Scientist: The target is NTP pyrophosphohydrolase MazG putative catalytic core domain-containing protein.

Target sequence: MSDADNLRDANPWHPITDTVDLKHLGKLGEECGELGSAVSRCIIQGVDEAEPVTGKINRQWLEDEIADVRANSELVIERFGLNEAAIATRSEKKKRHLRQWHKLA

Starting nanobody, numbered sequentially along the chain: QVQLAESGGGLVQAGGSLRLSCAASGRTSSLRAMGWFRQAPGKERDFVAGIEVRKGGTYYADSVKGRFTITRDNYKNTLYLQMDSLKPEDTAVYYCKGEEINPAIYSMTLVWGQGTLVTVSS

Computed backbone of the complex, before any changes:
């Protein structure tokens, strides 16, 4: 085995160097953080309350951040050729389990 | 912890213009919303304008729409308020306000600057 092959097999870290790939993944990560903040506002301040600095209703913050995560997720699926059918199947299964867990019927 | 510092207040004639600045320092990555409020003598602190830090959506009090513009420079972590067509009723102490959120620990903090005085003479 070459030293390069041996090092690659032992080293578990292979960071992305393509800047467009980094931007896609990085943006999705940022939007997940923004969604986390919107969820926190809803929990702490109230879903139908105005956010105290801008006056924007927290329900609207939540809707906007859900939309942005959905958009960025779709672009990542496209960019990296992720298995869309498998994602849909898992998502539907997860929804059924979560509805039972929450008793949302 | 975020600190906010306003500057740019002063005396200006009616019809004039002024630009306020609010420099944010400290852990500014936690800022999710920023805005300007003002307090005239003997009155409560009133909303003037707000901005979504990450998305750039802007919000204005009806009394300042079309005259005031809120912007933010991401590189400098500085919020601006461009005030045009100033009126004597715009005379107030202007305050910068920020909202910090850390969702990992459900921490939410409102932060105020010290204020900067704007006087509009007739």
């Amino acid at each position: 085995m070459s030293d390069a092959d041996n090092l690659r097999d032992a080293n578990p870290w292979h960071p992305i160097t393509d800047t467009v790939d980094l931007k896609h993944l990085g943006k999705l990560g940022e939007e997940c953080g923004e969604l986390g903040s919107a969820v926190s506002r809803c929990i702490i301040q109230g879903v139908d309350e105005a956010e105290p600095v801008t006056g924007k209703i927290n329900r609207q913050w939540l809707e906007d951040e859900i939309a942005d995560v959905r958009a960025n997720s779709e672009l990542v699926i496209e960019r990296f050729g992720l298995n869309e059918a498998a994602i849909a199947t898992r998502s539907e299964k997860k929804k059924r389990h979560l509805r039972q867990w929450h008793k949302l019927a | 912890q975020v600190q906010l510092a306003e500057s740019g207040g002063g005396l200006v004639q009616a019809g004039g213009s002024l630009r306020l600045s609010c420099a944010a320092s400290g852990r500014t990555s936690s800022l999710r919303a920023m805005g300007w409020f003002r307090q005239a003598p003997g009155k409560e602190r009133d909303f003037v304008a707000g901005i979504e830090v990450r998305k750039g959506g802007t919000y204005y009090a009806d009394s300042v729409k079309g005259r005031f513009t809120i912007t933010r420079d991401n590189y400098k972590n500085t919020l601006y308020l461009q005030m045009d067509s100033l009126k004597p009723e715009d005379t107030a102490v202007y305050y910068c306000k920020g909202e910090e959120i850390n969702p990992a620990i459900y921490s939410m903090t409102l932060v105020w600057g010290q204020g900067t005085l704007v006087t509009v003479s007739s």

Colleague: All structures and binding outcomes here are computed, and none has been measured.

Scientist: Where does a variant with R32K, R54K and Y106F stand against the starting nanobody?

Colleague: Ahead in predicted binding, so it becomes the parent sequence for further mutations. In CDR1, K32 trades a hydrogen bond to target S37 for a salt bridge to E34. In CDR2, K54 loses arginine's bridges to target E30 and E34 but still touches E34. In CDR3, F106 keeps tyrosine's contacts with target S40 and I43. This round alone can't apportion the credit.

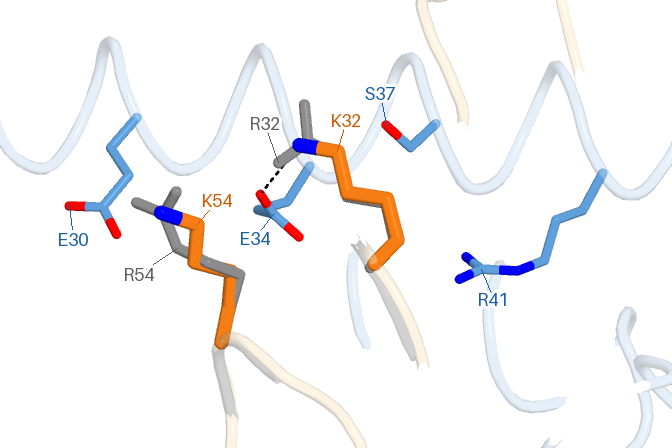
R32K and R54K near target E30, E34 and S37, with old side chains gray, new ones orange and target residues blue. In every panel, a dashed line is a polar contact in that particular model; a bond that most other predictions lack is treated as absent in the text.

Scientist: What is the binding consequence of A33D, P103V and L110M?

Colleague: Greatly reduced predicted binding, with no reliable placement on the target. In the parent, A33 meets target V53, P103 meets target G36 and S37, and L110 meets target P52. A charged aspartate against valine may be costly, but it isn't tested alone.

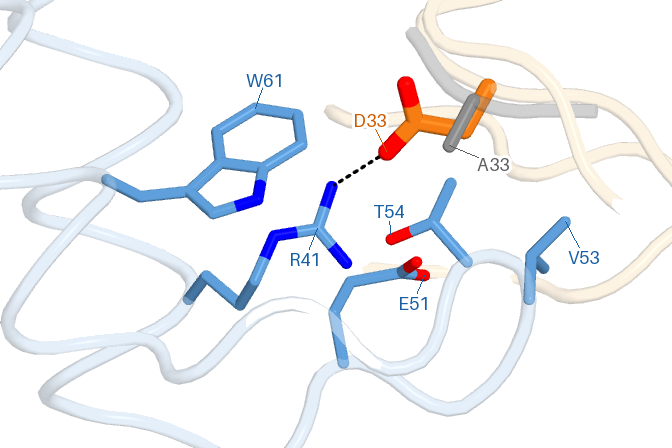
A33D with target E51, V53 and T54.

Scientist: Any benefit from M34Q in CDR1?

Colleague: No predicted benefit or harm, so methionine stays. Either side chain only grazes target V53 and T54, which probably explains the indifference.

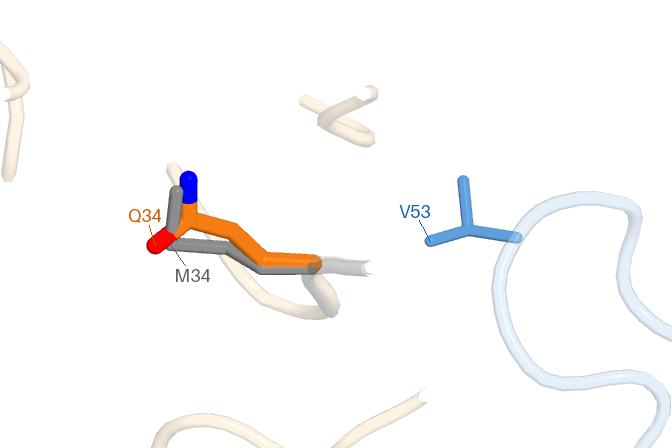
M34Q with target V53.

Scientist: Should I expect E99Q in CDR3 to leave binding intact?

Colleague: Expect a change for the worse. E99 forms a salt bridge with target R41 and a hydrogen bond to Q45, while glutamine offers only a hydrogen bond to R41. The charge pairing apparently outweighs any repulsion from nearby target E51.

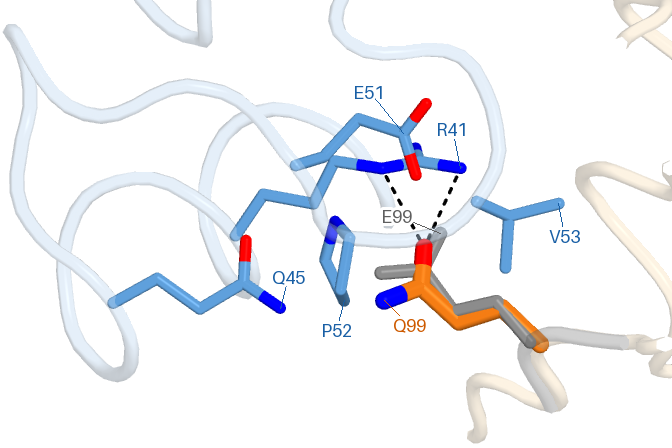
E99Q with target R41, Q45 and E51.

Scientist: Does the reversion K32R hold the target more firmly than the parent sequence?

Colleague: No, less firmly in the prediction. Arginine keeps the bridge to target E34 and regains the hydrogen bond to S37, but binder E99 loses target Q45, and binder P103 loses target S37. The larger group may unsettle CDR3. This suggests K32 contributes to the first round's gain.

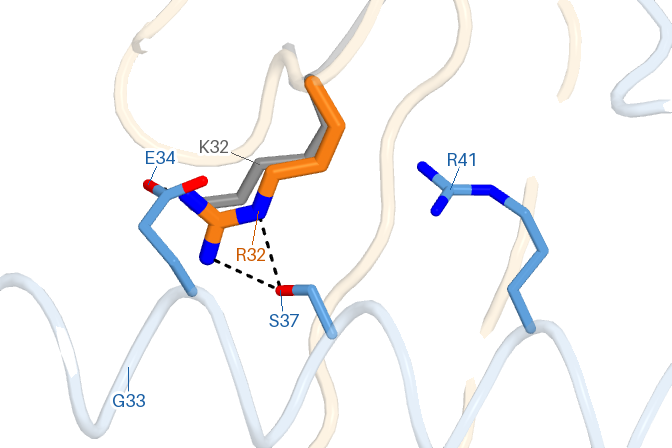
K32R with target E34 and S37.

Scientist: And where does the reversion F106Y stand?

Colleague: Level with the parent, as modelled, so F106 stays. Both rings rest against target S40 and I43, and the hydroxyl seems to matter little.

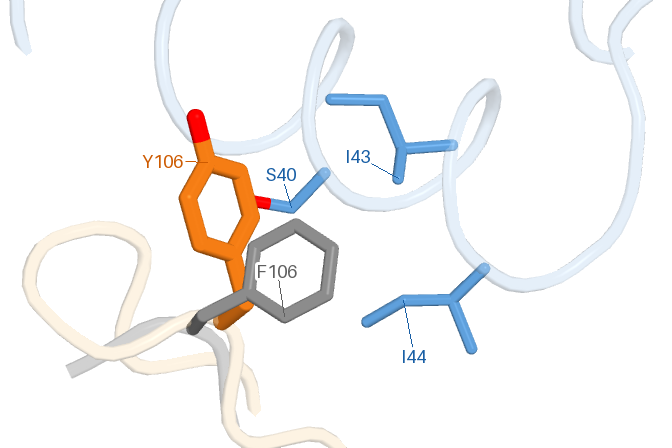
F106Y with target S40, I43 and I44.

Scientist: How would you summarise Y59V, F106G and L110Y?

Colleague: Predicted binding falls sharply, and no dependable complex emerges. The mutations remove CDR2's ring from target T54 and K56, remove CDR3's ring from target S40 and I43, and add bulk beside target P52. Lost packing or crowding could each contribute.

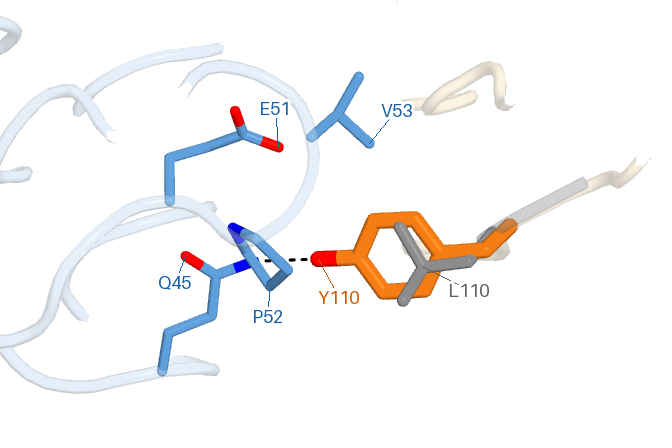
L110Y with target E51, P52 and V53.

Scientist: Is anything gained from K55H, Y59F and P103I?

Colleague: No, they are a predicted liability. K55 in CDR2 forms salt bridges with target E31, E65 and D68, whereas the shorter, mostly neutral histidine only hydrogen-bonds to E65. Binder F59 and I103 preserve their predecessors' contacts, so the lost charge is a plausible cause, though not an isolated one.

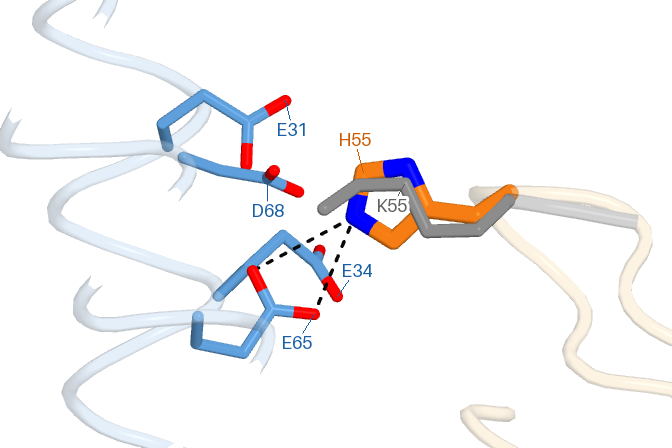
K55H with target E31, E65 and D68.

Scientist: Would G50A in CDR2 change binding?

Colleague: It is expected to leave it intact, and glycine stays. The added methyl reaches target V53 and T54, which glycine hardly meets, but the binder's framework residues F37 and F47 lose those same partners. Gain and loss may cancel.

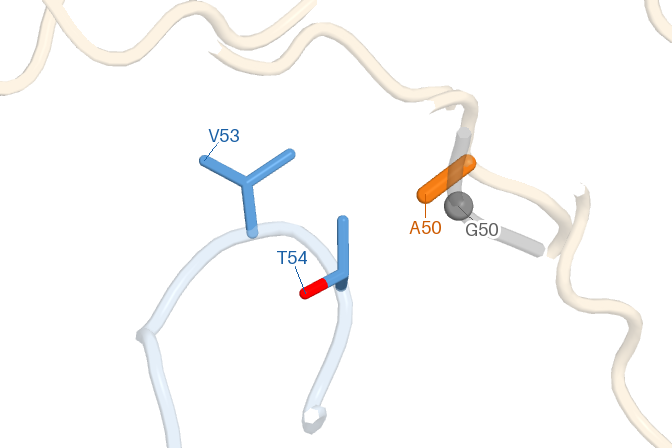
G50A with target V53 and T54.

Scientist: Does E99W give a firmer hold?

Colleague: No, a far weaker one is predicted, without a credible bound arrangement. Tryptophan can't reproduce glutamate's salt bridge to target R41. Since it fares worse than glutamine, its bulk probably also fits poorly among target R41, Q45 and E51.

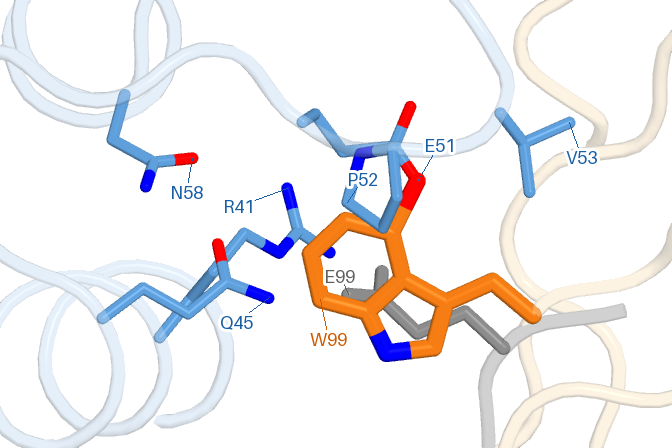
E99W with target R41, Q45 and E51.

Scientist: How does P103F compare with the parent sequence?

Colleague: About level in predicted binding, so proline stays. Contact shifts from target G36 and S37 to G33 and G36. These helix glycines have no side chains, which may leave room for either ring.

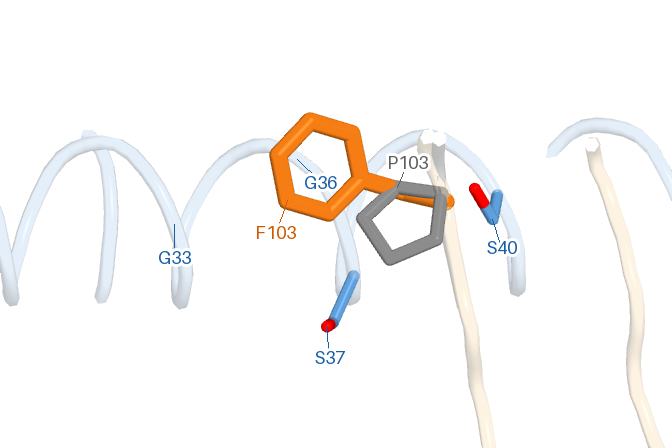
P103F with target G33, G36 and S37.

Scientist: What follows from combining K32R, E99W and P103K?

Colleague: Much reduced predicted binding, with no trustworthy placement. K32R and E99W each hurt alone, and the bridge to target R41 is again forfeited. The effect of lysine near target G36 and S37 can't be separated from theirs.

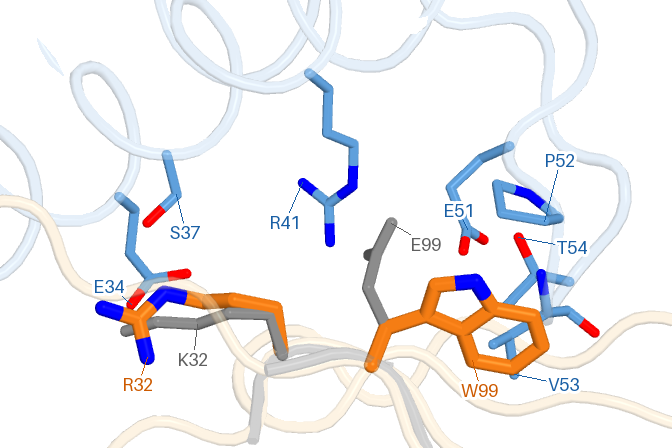
E99W and K32R with target E34, S37 and R41, the variant laid onto the earlier design's pose.

Scientist: Any benefit from M108Y in CDR3?

Colleague: Neither benefit nor harm is predicted, so it isn't kept. Tyrosine retains methionine's contacts with target I44 and Q45 and adds a hydrogen bond to Q45. Binder E99 loses its own bond to that residue, so this may be an even trade.

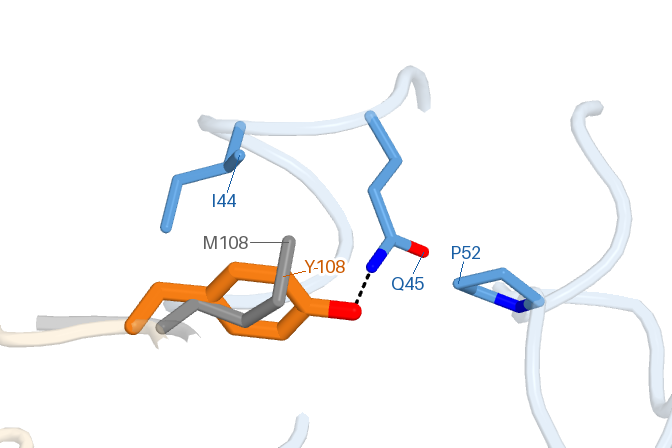
M108Y with target I44 and Q45.

Scientist: Should K32Y, G98W and E99Y preserve binding or change it?

Colleague: Change it, much for the worse by prediction, leaving no convincing complex. The binder gives up the charges that pair with target E34 and R41, and puts tryptophan where glycine skims target V53. Any of these could be responsible.

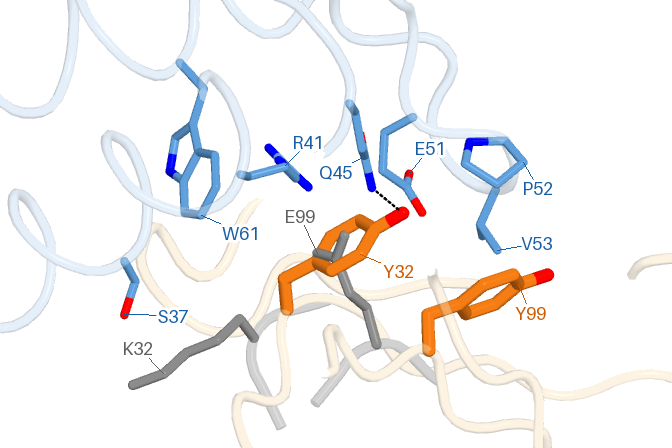
E99Y and K32Y with target S37, R41 and Q45.

Scientist: Does M108L leave the target more firmly bound?

Colleague: Yes, more firmly as modelled, and it becomes the parent sequence. Leucine keeps methionine's contacts with target I44 and Q45 and also reaches R41, although binder K32 slips away from target S37. A branched, less flexible hydrophobic side chain may fit this helix surface more snugly.

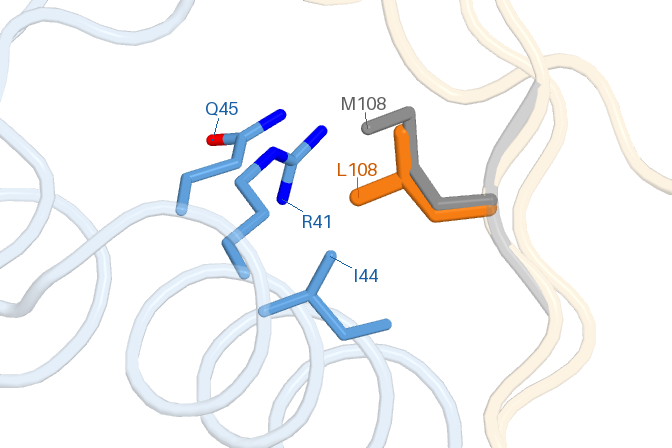
M108L with target R41, I44 and Q45.

Scientist: Where do A33N, Y59F and F106L stand against that parent?

Colleague: Far behind in predicted binding. Beyond alanine's contact with target V53, N33 reaches target T54 and W61 and hydrogen-bonds to E51. F59 keeps tyrosine's partners, and L106 adds target S40 and I44 to I43. Meanwhile binder E52 loses packing against target K56, and binder E99 against target V53. Asparagine may crowd the interface, but the contacts don't clearly explain so large a drop.

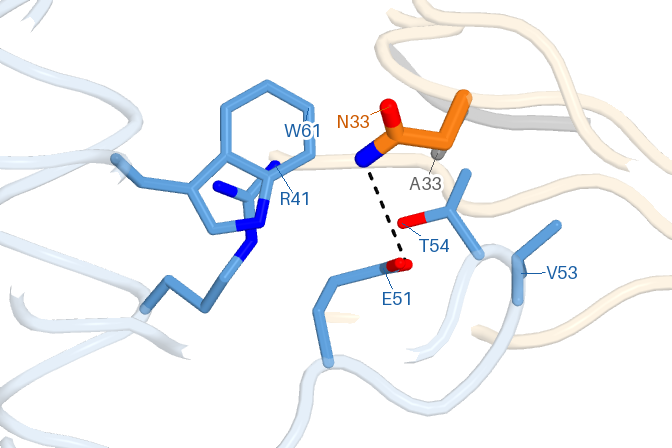
A33N with target E51, V53, T54 and W61.

Scientist: What is the effect of A33L, G35E and P103A?

Colleague: Sharply reduced predicted binding, with no reliable bound position. A33 and G35 in CDR1 both lie by target V53, where added bulk and charge may not fit. Alanine also replaces the proline against target G36, so the cause remains uncertain.

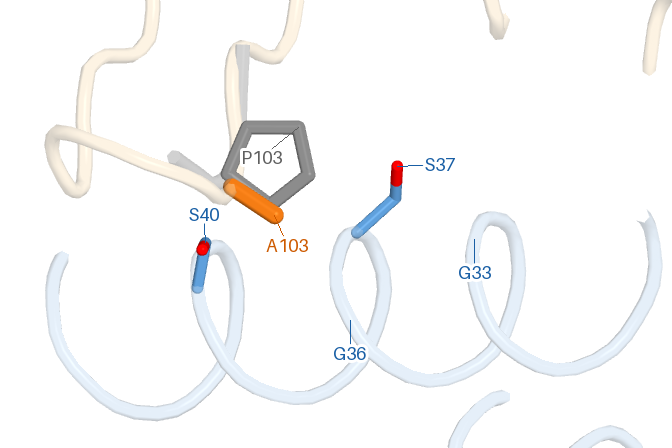
P103A with target G33, G36 and S37.

Scientist: Does G50S bring any benefit?

Colleague: None, it is a large predicted liability. Serine makes fuller contact with target V53 and T54 and hydrogen-bonds to the V53 backbone. However, binder F47, E52 and E99 lose packing against target T54, K56 and V53, respectively. Since alanine is tolerated on the earlier parent, the hydroxyl's extra size or polarity may be the problem.

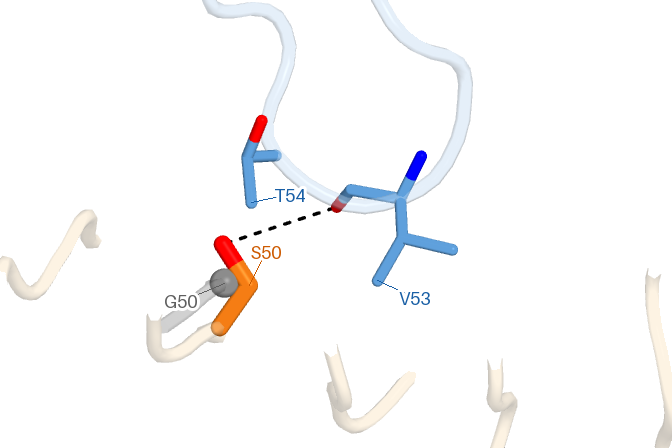
G50S with target V53 and T54.

Scientist: Would G35S, Y59T and F106L leave binding intact?

Colleague: No, it is predicted to worsen greatly. S35 gains a hydrogen bond to the backbone of target V53, and L106 spreads across target S40, I43 and I44. But T59 only brushes target T54, where tyrosine covers T54 and K56, and binder E99 loses packing against target E51. No single mutation can be blamed.

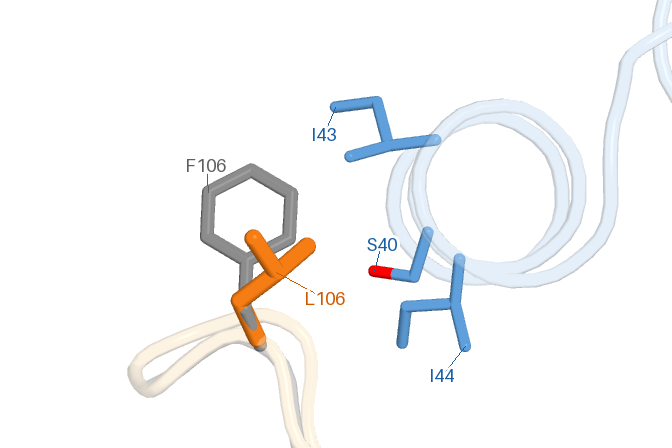
F106L with target S40, I43 and I44.

Scientist: Which design is best overall?

Colleague: The one carrying R32K, R54K, Y106F and M108L. Its predicted binding is far better than the starting nanobody's, with moderate confidence in the modelled interface.

Its sequence is: QVQLAESGGGLVQAGGSLRLSCAASGRTSSLKAMGWFRQAPGKERDFVAGIEVKKGGTYYADSVKGRFTITRDNYKNTLYLQMDSLKPEDTAVYYCKGEEINPAIFSLTLVWGQGTLVTVSS

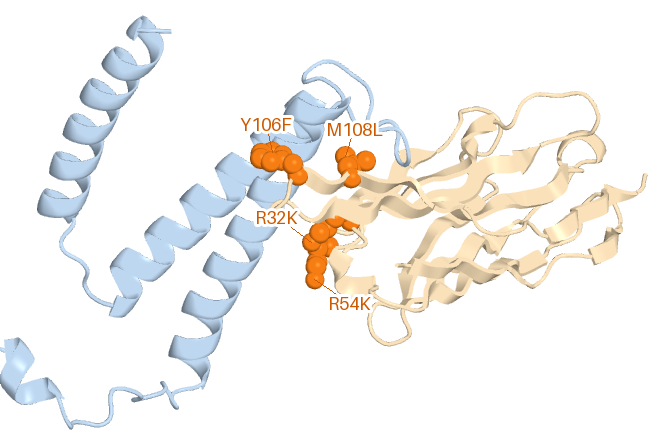
The whole final complex, with the target pale blue, the binder pale orange and side chains that differ from the start as orange spheres.

Scientist: So what does this target want from a binder?

Colleague: The predictions favor matched charges along its helices. Single mutations support glutamate at binder position 99, facing target R41, and lysine over arginine at 32, facing target E34. Binder K55 against target E31, E65 and D68 also looks worth keeping, on less direct evidence.

They also favor hydrophobic CDR3 side chains: leucine at 108 against target R41, I44 and Q45, and phenylalanine or tyrosine at 106 against target I43. An aromatic ring at binder position 59 covers target T54 and K56, although the rings at 59 and 106 are only ever removed alongside other mutations. Binder positions 34 and 103 tolerate the single substitutions tried.

Around the target's V53 loop, the predictions favor small binder residues: glycine or alanine at 50 and, judging only from combined mutations, alanine at 33 and glycine at 35. Avoid polar or bulky additions there, and avoid neutralising or enlarging binder E99. An added hydrogen bond is no assurance of better predicted binding when neighbouring contacts are lost.